Q: A phenylalanine follows a lysine and a proline in a loop of the target, a response regulator transcription factor from Ignavibacteria bacterium.

The target sequence is: MKKVLIADDNKYMLDALQEIIQIGGYRAEVADVDRPFKLSNELPDLILMDIKMSGKDGRVICRELKSKLKTKNIPIILLSASHQLHDSALEAGADDFMAKPFSMNELLEKINNLLIKK

The starting 90-residue minibinder is: ELDELIKKFKKLIDKAPENKEFRKILKSIYELLKKAKKSKNKKIKKLAMRIVNRVISALSSKDDEDSIYDAIFIAKIYNDILLYRMKKNQ

Predicted starting complex, target first:
């Protein structure tokens, strides 16, 4: 079963995203956003990450993950309330970008596309 | 109960911030909640109760518009989940 890591500092959004991921047939893992970003030893198959988290920028984290041999091939979808961050998200190395608001099916389609291609 | 909350929500939609996309979202939530109240499944009704209480709280709040829009978007996502659950449990 593929594992999707979620990083978002909104507790209600985290709860909704976990349910969507489970509906898609995946395991959901929640990152600890109150501490410096760190992956567990069991690496996720995809990362879903908000660009704007308290004190953190998901684009910086994305660039760091893509620079490391161990994690560079993990697909990353960056989320934002602003469509204008699309180009900077892709420049950070994100495999896809999703502007809020979105539907459950739109999110699942993007996740499925990246997990099937990998 | 759920019936009374749905009636309250309907009255609040006309007072929602004047954004056409979010008003469409609220109307879509309202229409699904009307179907959900007819369900015999307790999980469906509990989720419907959570959605309607969240949108009532958002629309009744004195919070800024961005906070209200965030709450409506989260309610939309739960509404998508509700629709999925209702189709699977029929």
């Amino acid at each position: 079963m593929k594992k999707v890591l979620i990083a978002d500092d909104n507790k209600y959004m985290l709860d909704a995203l976990q349910e969507i991921i489970q509906i898609g047939g995946y395991r959901a893992e929640v990152a600890d956003v109150d501490r410096p970003f760190k992956l567990s030893n069991e690496l996720p198959d995809l990362i879903l990450m908000d660009i704007k988290m308290s004190g953190k920028d998901g684009r910086v984290i994305c660039r760091e993950l893509k620079s490391k041999l161990k994690t560079k091939n993990i697909p990353i979808i960056l989320l934002s309330a602003s469509h204008q961050l699309h180009d900077s998200a892709l420049e950070a190395g994100a495999d896809d970008f999703m502007a809020k608001p979105f539907s459950m099916n739109e999110l699942l389609e993007k996740i499925n596309n990246l997990l099937i291609k990998k | 109960e759920l019936d009374e909350l749905i009636k309250k929500f309907k009255k609040l939609i006309d007072k929602a911030p004047e954004n056409k996309e979010f008003r469409k979202i609220l109307k879509s939530i309202y229409e699904l909640l009307k179907k959900a109240k007819k369900s015999k499944n307790k999980k469906i009704k509990k989720l419907a109760m959570r959605i309607v209480n969240r949108v009532i709280s958002a629309l009744s709040s004195k919070d800024d518009e961005d906070s209200i829009y965030d709450a409506i978007f989260i309610a939309k996502i739960y509404n998508d989940i509700l629709l999925y659950r209702m189709k699977k449990n029929q």

How does the binder meet that phenylalanine?

A: Its fourth helix lies across that residue, target Phe102, and the helical surface nearby. The structures and binding outcomes here all come from computer prediction, with nothing measured experimentally.

Q: Binder Phe73, on helix 4, rests against target Met13, Lys100, Pro101 and Phe102. Is p.Phe73Tyr an improvement or a regression?

A: Neither; it is predicted to perform on par. Tyr73 keeps only target Pro101, and binder Ile77 and Asp80 lose some packing. The contacts don't explain the tie. Phe73 stays, since ties aren't carried forward.

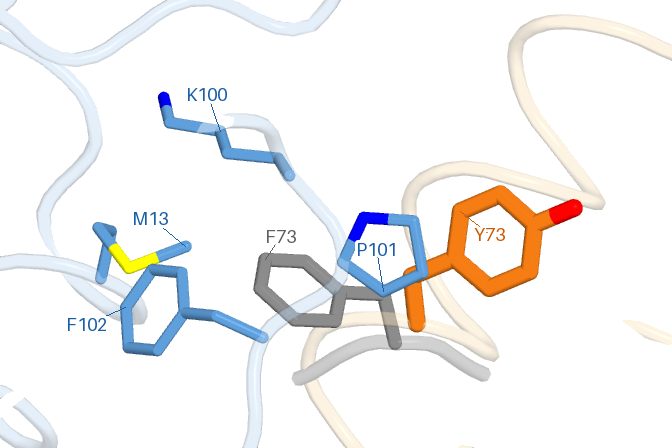
Substitution p.Phe73Tyr, with the old side chain gray, the new one orange, and target Met13, Lys100, Pro101 and Phe102 blue. Here and below, any dashes link polar atoms that lie close in one sampled model; the text follows the consensus of the predictions, so the two can differ.

Q: Binder Asp80, on helix 4, touches target Met104 and hydrogen-bonds to its backbone. Should p.Asp80Leu go into affinity maturation?

A: No; it seems to undermine predicted binding severely. The mutant cannot be placed reliably on the target, possibly because leucine cannot make that hydrogen bond.

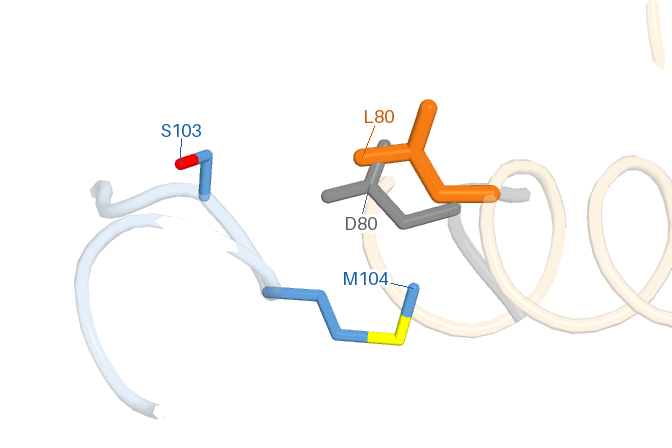
Substitution p.Asp80Leu beside target Ser103 and Met104.

Q: Is binding enhanced by p.Asp80Glu, at that same backbone contact?

A: No, it is essentially unaltered in the prediction. Glu80 keeps the bond to target Met104 and touches Ser103, while binder Arg50 gains a salt bridge to target Glu19 and binder Ile77 loses target Ala16. Either carboxylate apparently serves.

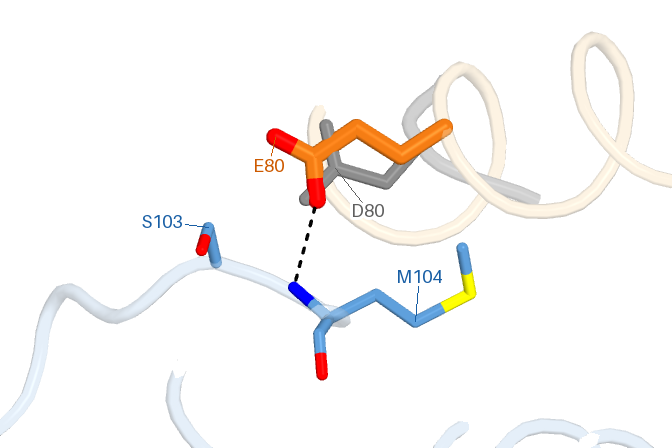
Substitution p.Asp80Glu beside target Ser103 and Met104.

Q: Binder Ile77, on helix 4, sits against target Ala16, Ile20 and Phe102. Assume p.Ile77Leu is introduced. Is binding predicted to drop?

A: No, it's predicted to rise greatly, and Leu77 is carried forward. It touches the same residues, so the contacts alone don't explain the gain. Leucine branches farther from the backbone, which may suit both this hydrophobic patch and the binder's helix.

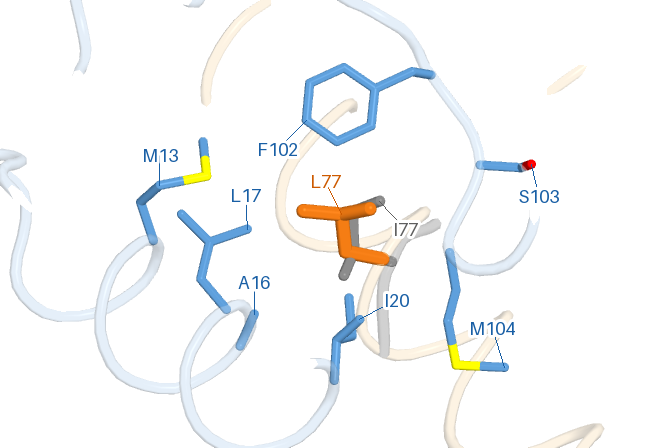
Substitution p.Ile77Leu among target residues including Ala16, Ile20 and Phe102.

Q: Binder Tyr84, on helix 4, lies against target Ile23 and Met104. Does p.Tyr84His push affinity up or down?

A: Neither direction, by prediction, relative to the Leu77 design. His84 keeps both partners, so a smaller ring seems sufficient.

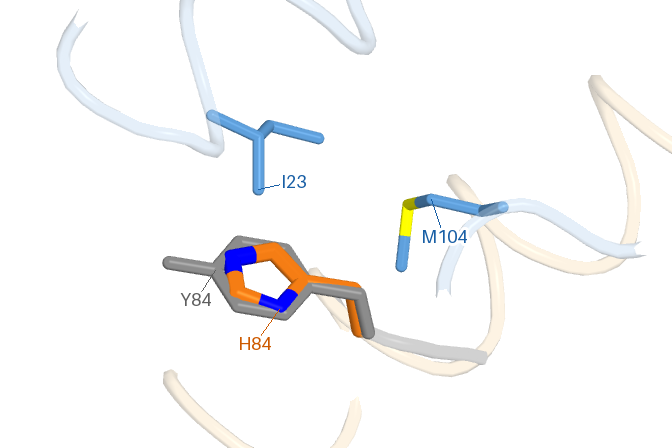
Substitution p.Tyr84His beside target Ile23 and Met104.

Q: Binder Arg54, on helix 3, leans on target Tyr12. Is complex formation favored or disfavored by p.Arg54Phe?

A: Favored, the prediction says, so Phe54 joins Leu77 in the best design so far. It still meets target Tyr12, and binder Lys76 now reaches target Ser103. An aromatic ring plausibly suits the tyrosine better than a flexible, charged chain does.

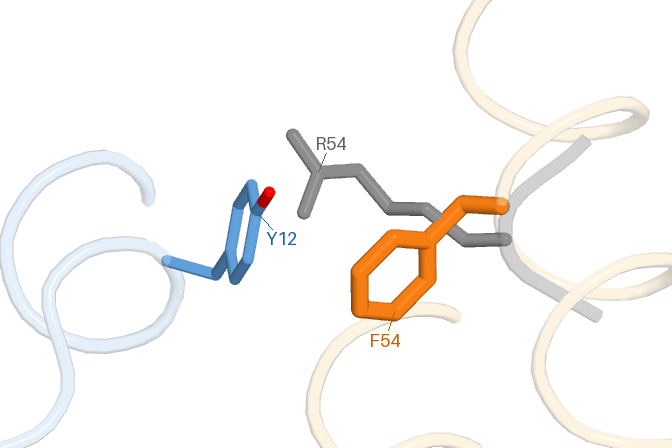
Substitution p.Arg54Phe beside target Tyr12.

Q: Binder Arg85, on helix 4, forms a salt bridge with target Glu19. Is p.Arg85Tyr an improvement or a regression over the best design so far?

A: A predicted regression, so Arg85 stays. Tyr85 hydrogen-bonds to target Glu19 and rests against it and Ile23. Binder Leu77 and Ile81 gain packing, but binder Lys76 leaves target Ser103. Perhaps the rigid ring shifts how the helix sits.

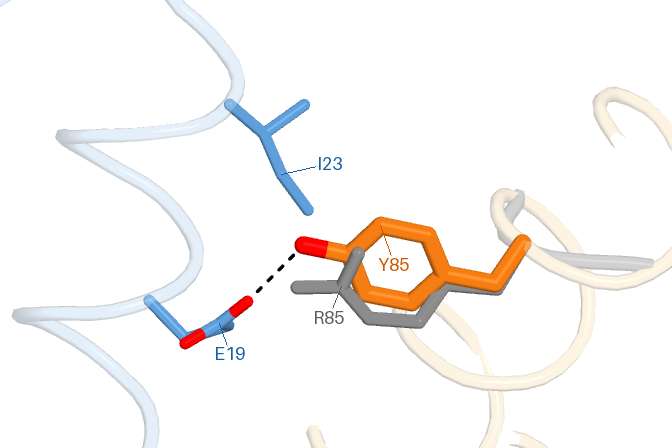
Substitution p.Arg85Tyr beside target Glu19 and Ile23.

Q: With Phe54 in place, binder Tyr84 still touches target Ile23 and Met104. Should p.Tyr84His go into affinity maturation now?

A: Optional; predicted binding again seems unaffected. His84 holds both contacts, which probably accounts for the tie, and binder Ile81 adds target Ala16.

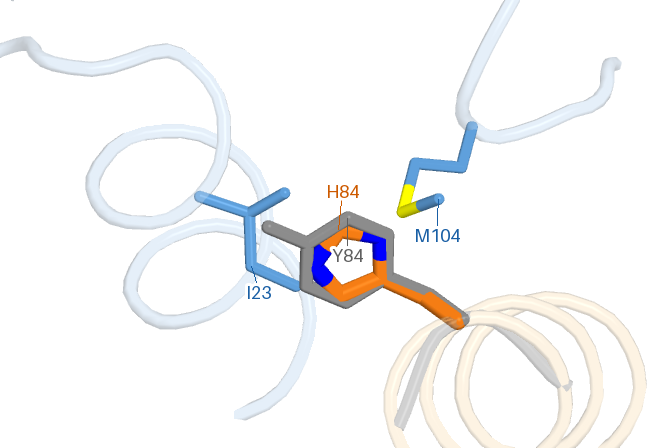
Substitution p.Tyr84His with target Ile23 and Met104.

Q: Binder Ile74, on helix 4, contacts target Tyr12 and Met13. Is binding enhanced by p.Ile74Val?

A: No, computed binding is essentially unaltered. Val74 reaches both residues, suggesting that isoleucine's extra carbon is dispensable.

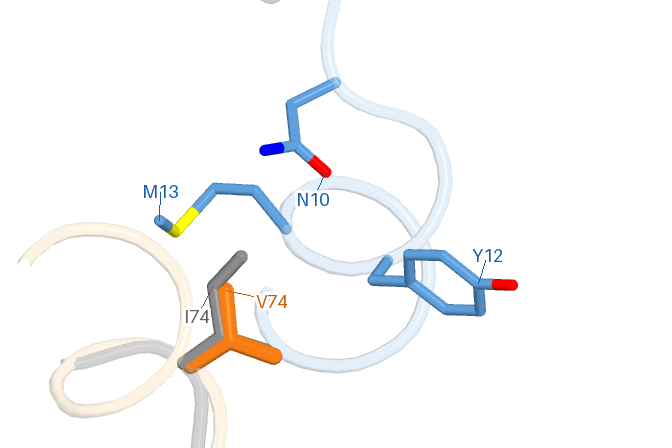
Substitution p.Ile74Val beside target Asn10, Tyr12 and Met13.

Q: Binder Asp70, on helix 4, has no consistent partner on the target. With p.Asp70Leu, is binding predicted to drop?

A: No, it's predicted to stay level. Leu70 only grazes target Asn10, Met13 and Lys100, probably burying too little surface to matter.

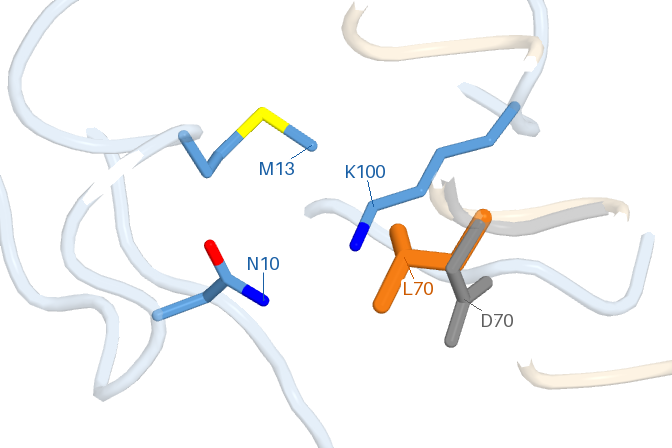
Substitution p.Asp70Leu near target Asn10, Met13 and Lys100.

Q: Binder Glu4, on helix 1, also lacks a stable target contact. Which way does p.Glu4Asp push affinity?

A: Neither way, it seems from the prediction. Asp4 keeps the charge and lies away from the target, so the interface presumably feels little change.

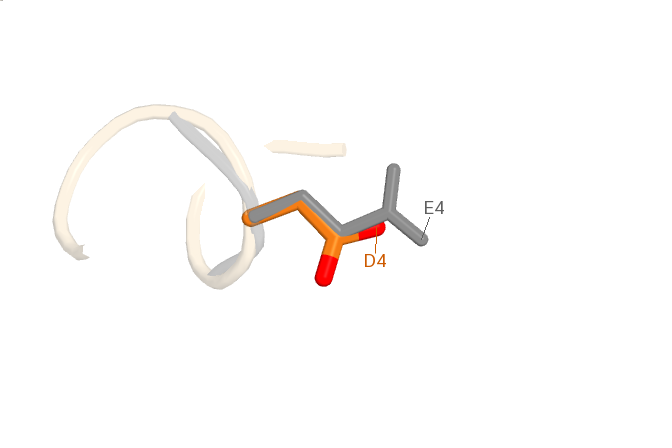
Substitution p.Glu4Asp, with no target residue close enough to draw.

Q: Back at binder Arg85 and its salt bridge to target Glu19, is complex formation favored or disfavored by p.Arg85Leu?

A: Neither; modelled formation is unaffected. Leu85 makes no lasting target contact, so the bridge looks dispensable. The tyrosine mutant's setback therefore probably comes from its ring more than from the missing charge.

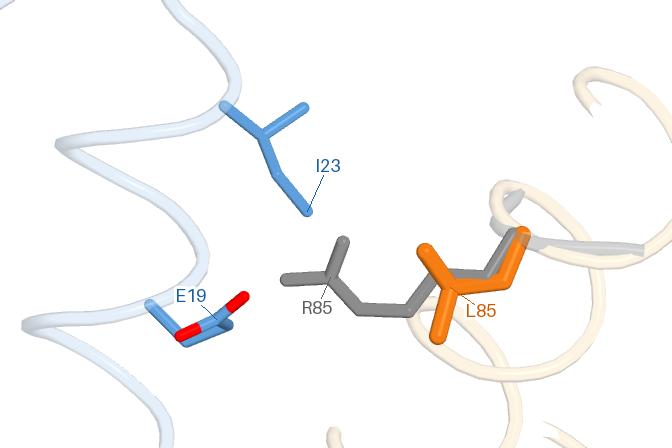
Substitution p.Arg85Leu near target Glu19 and Ile23.

Q: And is p.Arg85Lys, at the same salt bridge, an improvement or a regression?

A: Neither; it is expected to perform on par. Lys85 preserves the bridge to target Glu19, as fits an exchange between flexible, positive side chains.

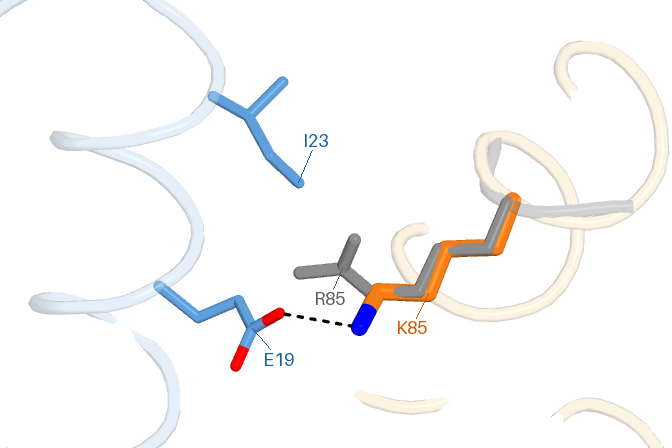
Substitution p.Arg85Lys beside target Glu19 and Ile23.

Q: Should p.Tyr84Trp, enlarging the binder's ring against target Ile23 and Met104, go into affinity maturation?

A: Optional; computed binding seems unaffected. Trp84 meets the same partners as tyrosine and histidine, so ring size appears to matter little here.

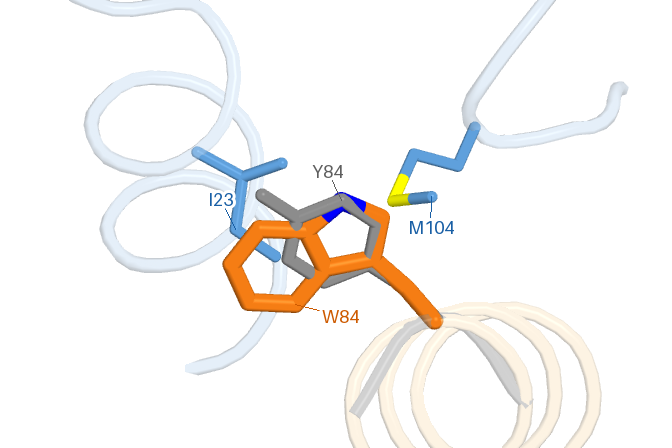
Substitution p.Tyr84Trp beside target Ile23 and Met104.

Q: Binder Arg50, on helix 3, forms a salt bridge with target Asp15. Is binding enhanced by the charge reversal p.Arg50Asp?

A: No, it is predicted to be essentially unaltered. Asp50 has no persistent target contact. The bridge may be worth little because water competes for exposed charges.

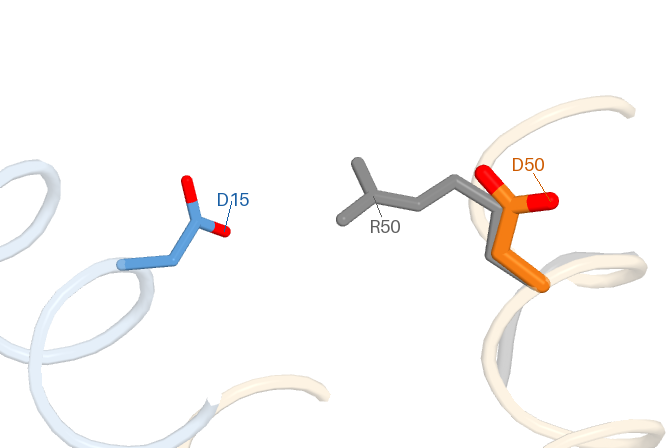
Substitution p.Arg50Asp near target Asp15.

Q: Binder Phe54 rests on target Tyr12. Assuming p.Phe54Met, is binding predicted to drop?

A: No, it's predicted to stay level. Met54 has no steady hold on the target, while binder Asp80 gains target Ser103. That weakens the idea that paired rings explain phenylalanine's advantage; replacing arginine with something uncharged and hydrophobic may be what counts.

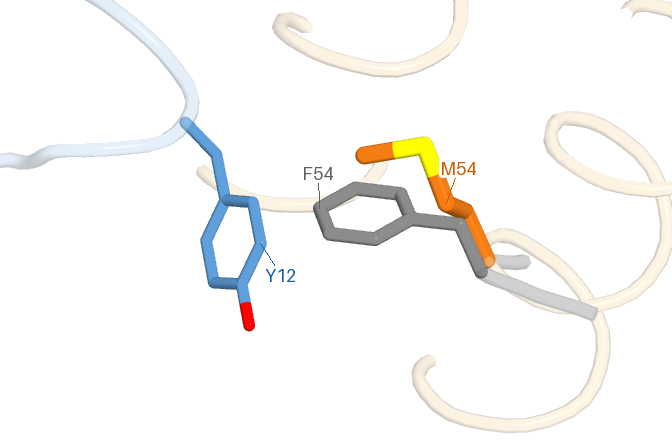
Substitution p.Phe54Met near target Tyr12.

Q: Binder Ile74 sits against target Tyr12 and Met13. Does p.Ile74Phe push affinity up or down?

A: Down, by a large predicted margin. Phe74 keeps both and adds target Asn10, and other helix 4 residues gain contacts. However, binder Glu21, Phe22 and Ile25, on helix 2, all lose target Pro101. The bulky ring may tilt the binder away from that loop.

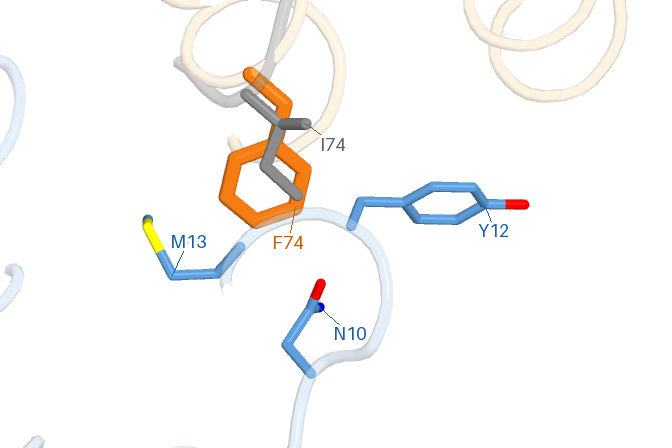
Substitution p.Ile74Phe beside target Asn10, Tyr12 and Met13.

Q: Binder Leu77 nestles among target Ala16, Ile20 and Phe102. Is complex formation favored or disfavored by p.Leu77Phe?

A: Disfavored in the prediction, so Leu77 stays. Phe77 keeps those partners and adds target Met13, Leu17 and Ser103, and binder Arg50, Ile81 and Arg85 gain contacts too. Yet the same helix 2 residues lose target Pro101, again suggesting that extra bulk props the interface open.

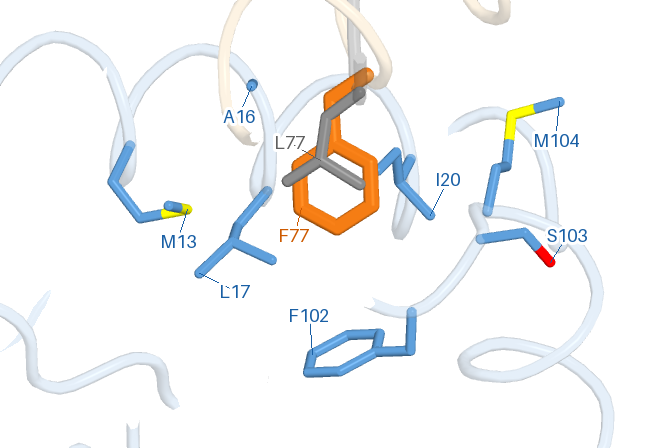
Substitution p.Leu77Phe among target residues including Met13, Ala16, Leu17, Ile20 and Phe102.

Q: Binder Glu21, on helix 2, touches target Pro101. Is p.Glu21Met an improvement or a regression?

A: Neither; predicted binding is on par. Met21 also touches the proline, so this contact probably depends on the side chain's carbons more than its charge.

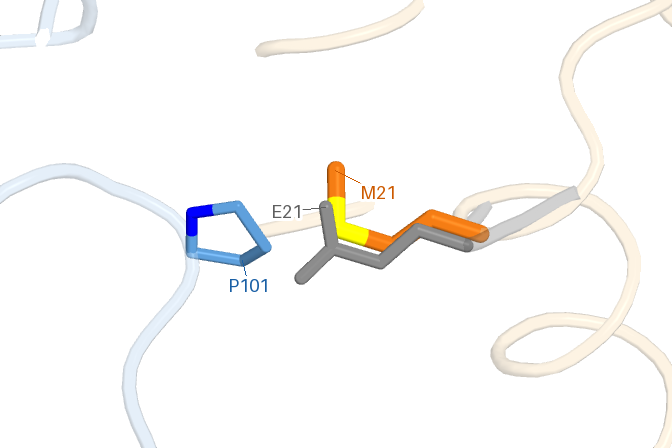
Substitution p.Glu21Met beside target Pro101.

Q: Which design is best overall?

A: The p.Ile77Leu + p.Arg54Phe mutant, which is predicted to bind far better than the start and has a confidently modelled interface.

Its sequence is: ELDELIKKFKKLIDKAPENKEFRKILKSIYELLKKAKKSKNKKIKKLAMRIVNFVISALSSKDDEDSIYDAIFIAKLYNDILLYRMKKNQ

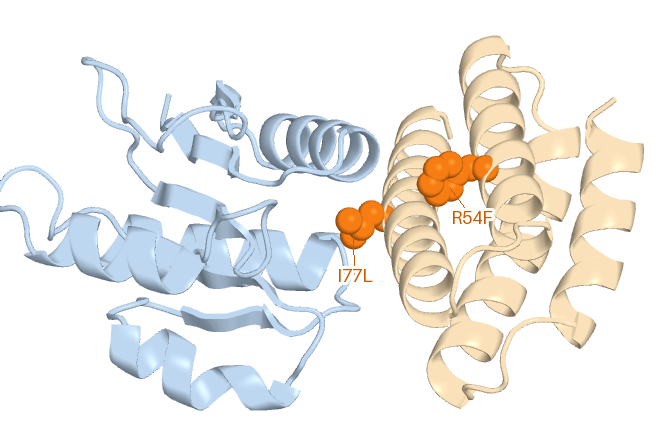
The whole final complex, with the target pale blue, the binder pale orange, and the side chains changed by p.Ile77Leu + p.Arg54Phe as orange spheres.

Q: What does this target want from a binder?

A: The predictions favor a helix with a closely fitted hydrophobic face. That means leucine at binder position 77, against target Ala16, Ile20 and Phe102, and isoleucine or valine at 74, against target Tyr12 and Met13. They also favor aspartate or glutamate at binder position 80, bonding to the backbone of target Met104, and phenylalanine or methionine at 54, near target Tyr12.

Binder positions 73 and 84 accept each ring tried, and the salt bridges from 50 and 85 each appear optional. Binder Tyr78 hydrogen-bonds to target Tyr12 and Asp15, and binder Ile81 covers target Glu19, Ile20 and Ile23, though alternatives to both are untested.

The predictions disfavor leucine at binder position 80, tyrosine at 85, and phenylalanine at 74 or 77. They favor side chains that fill the central patch while letting binder helix 2 stay against target Pro101.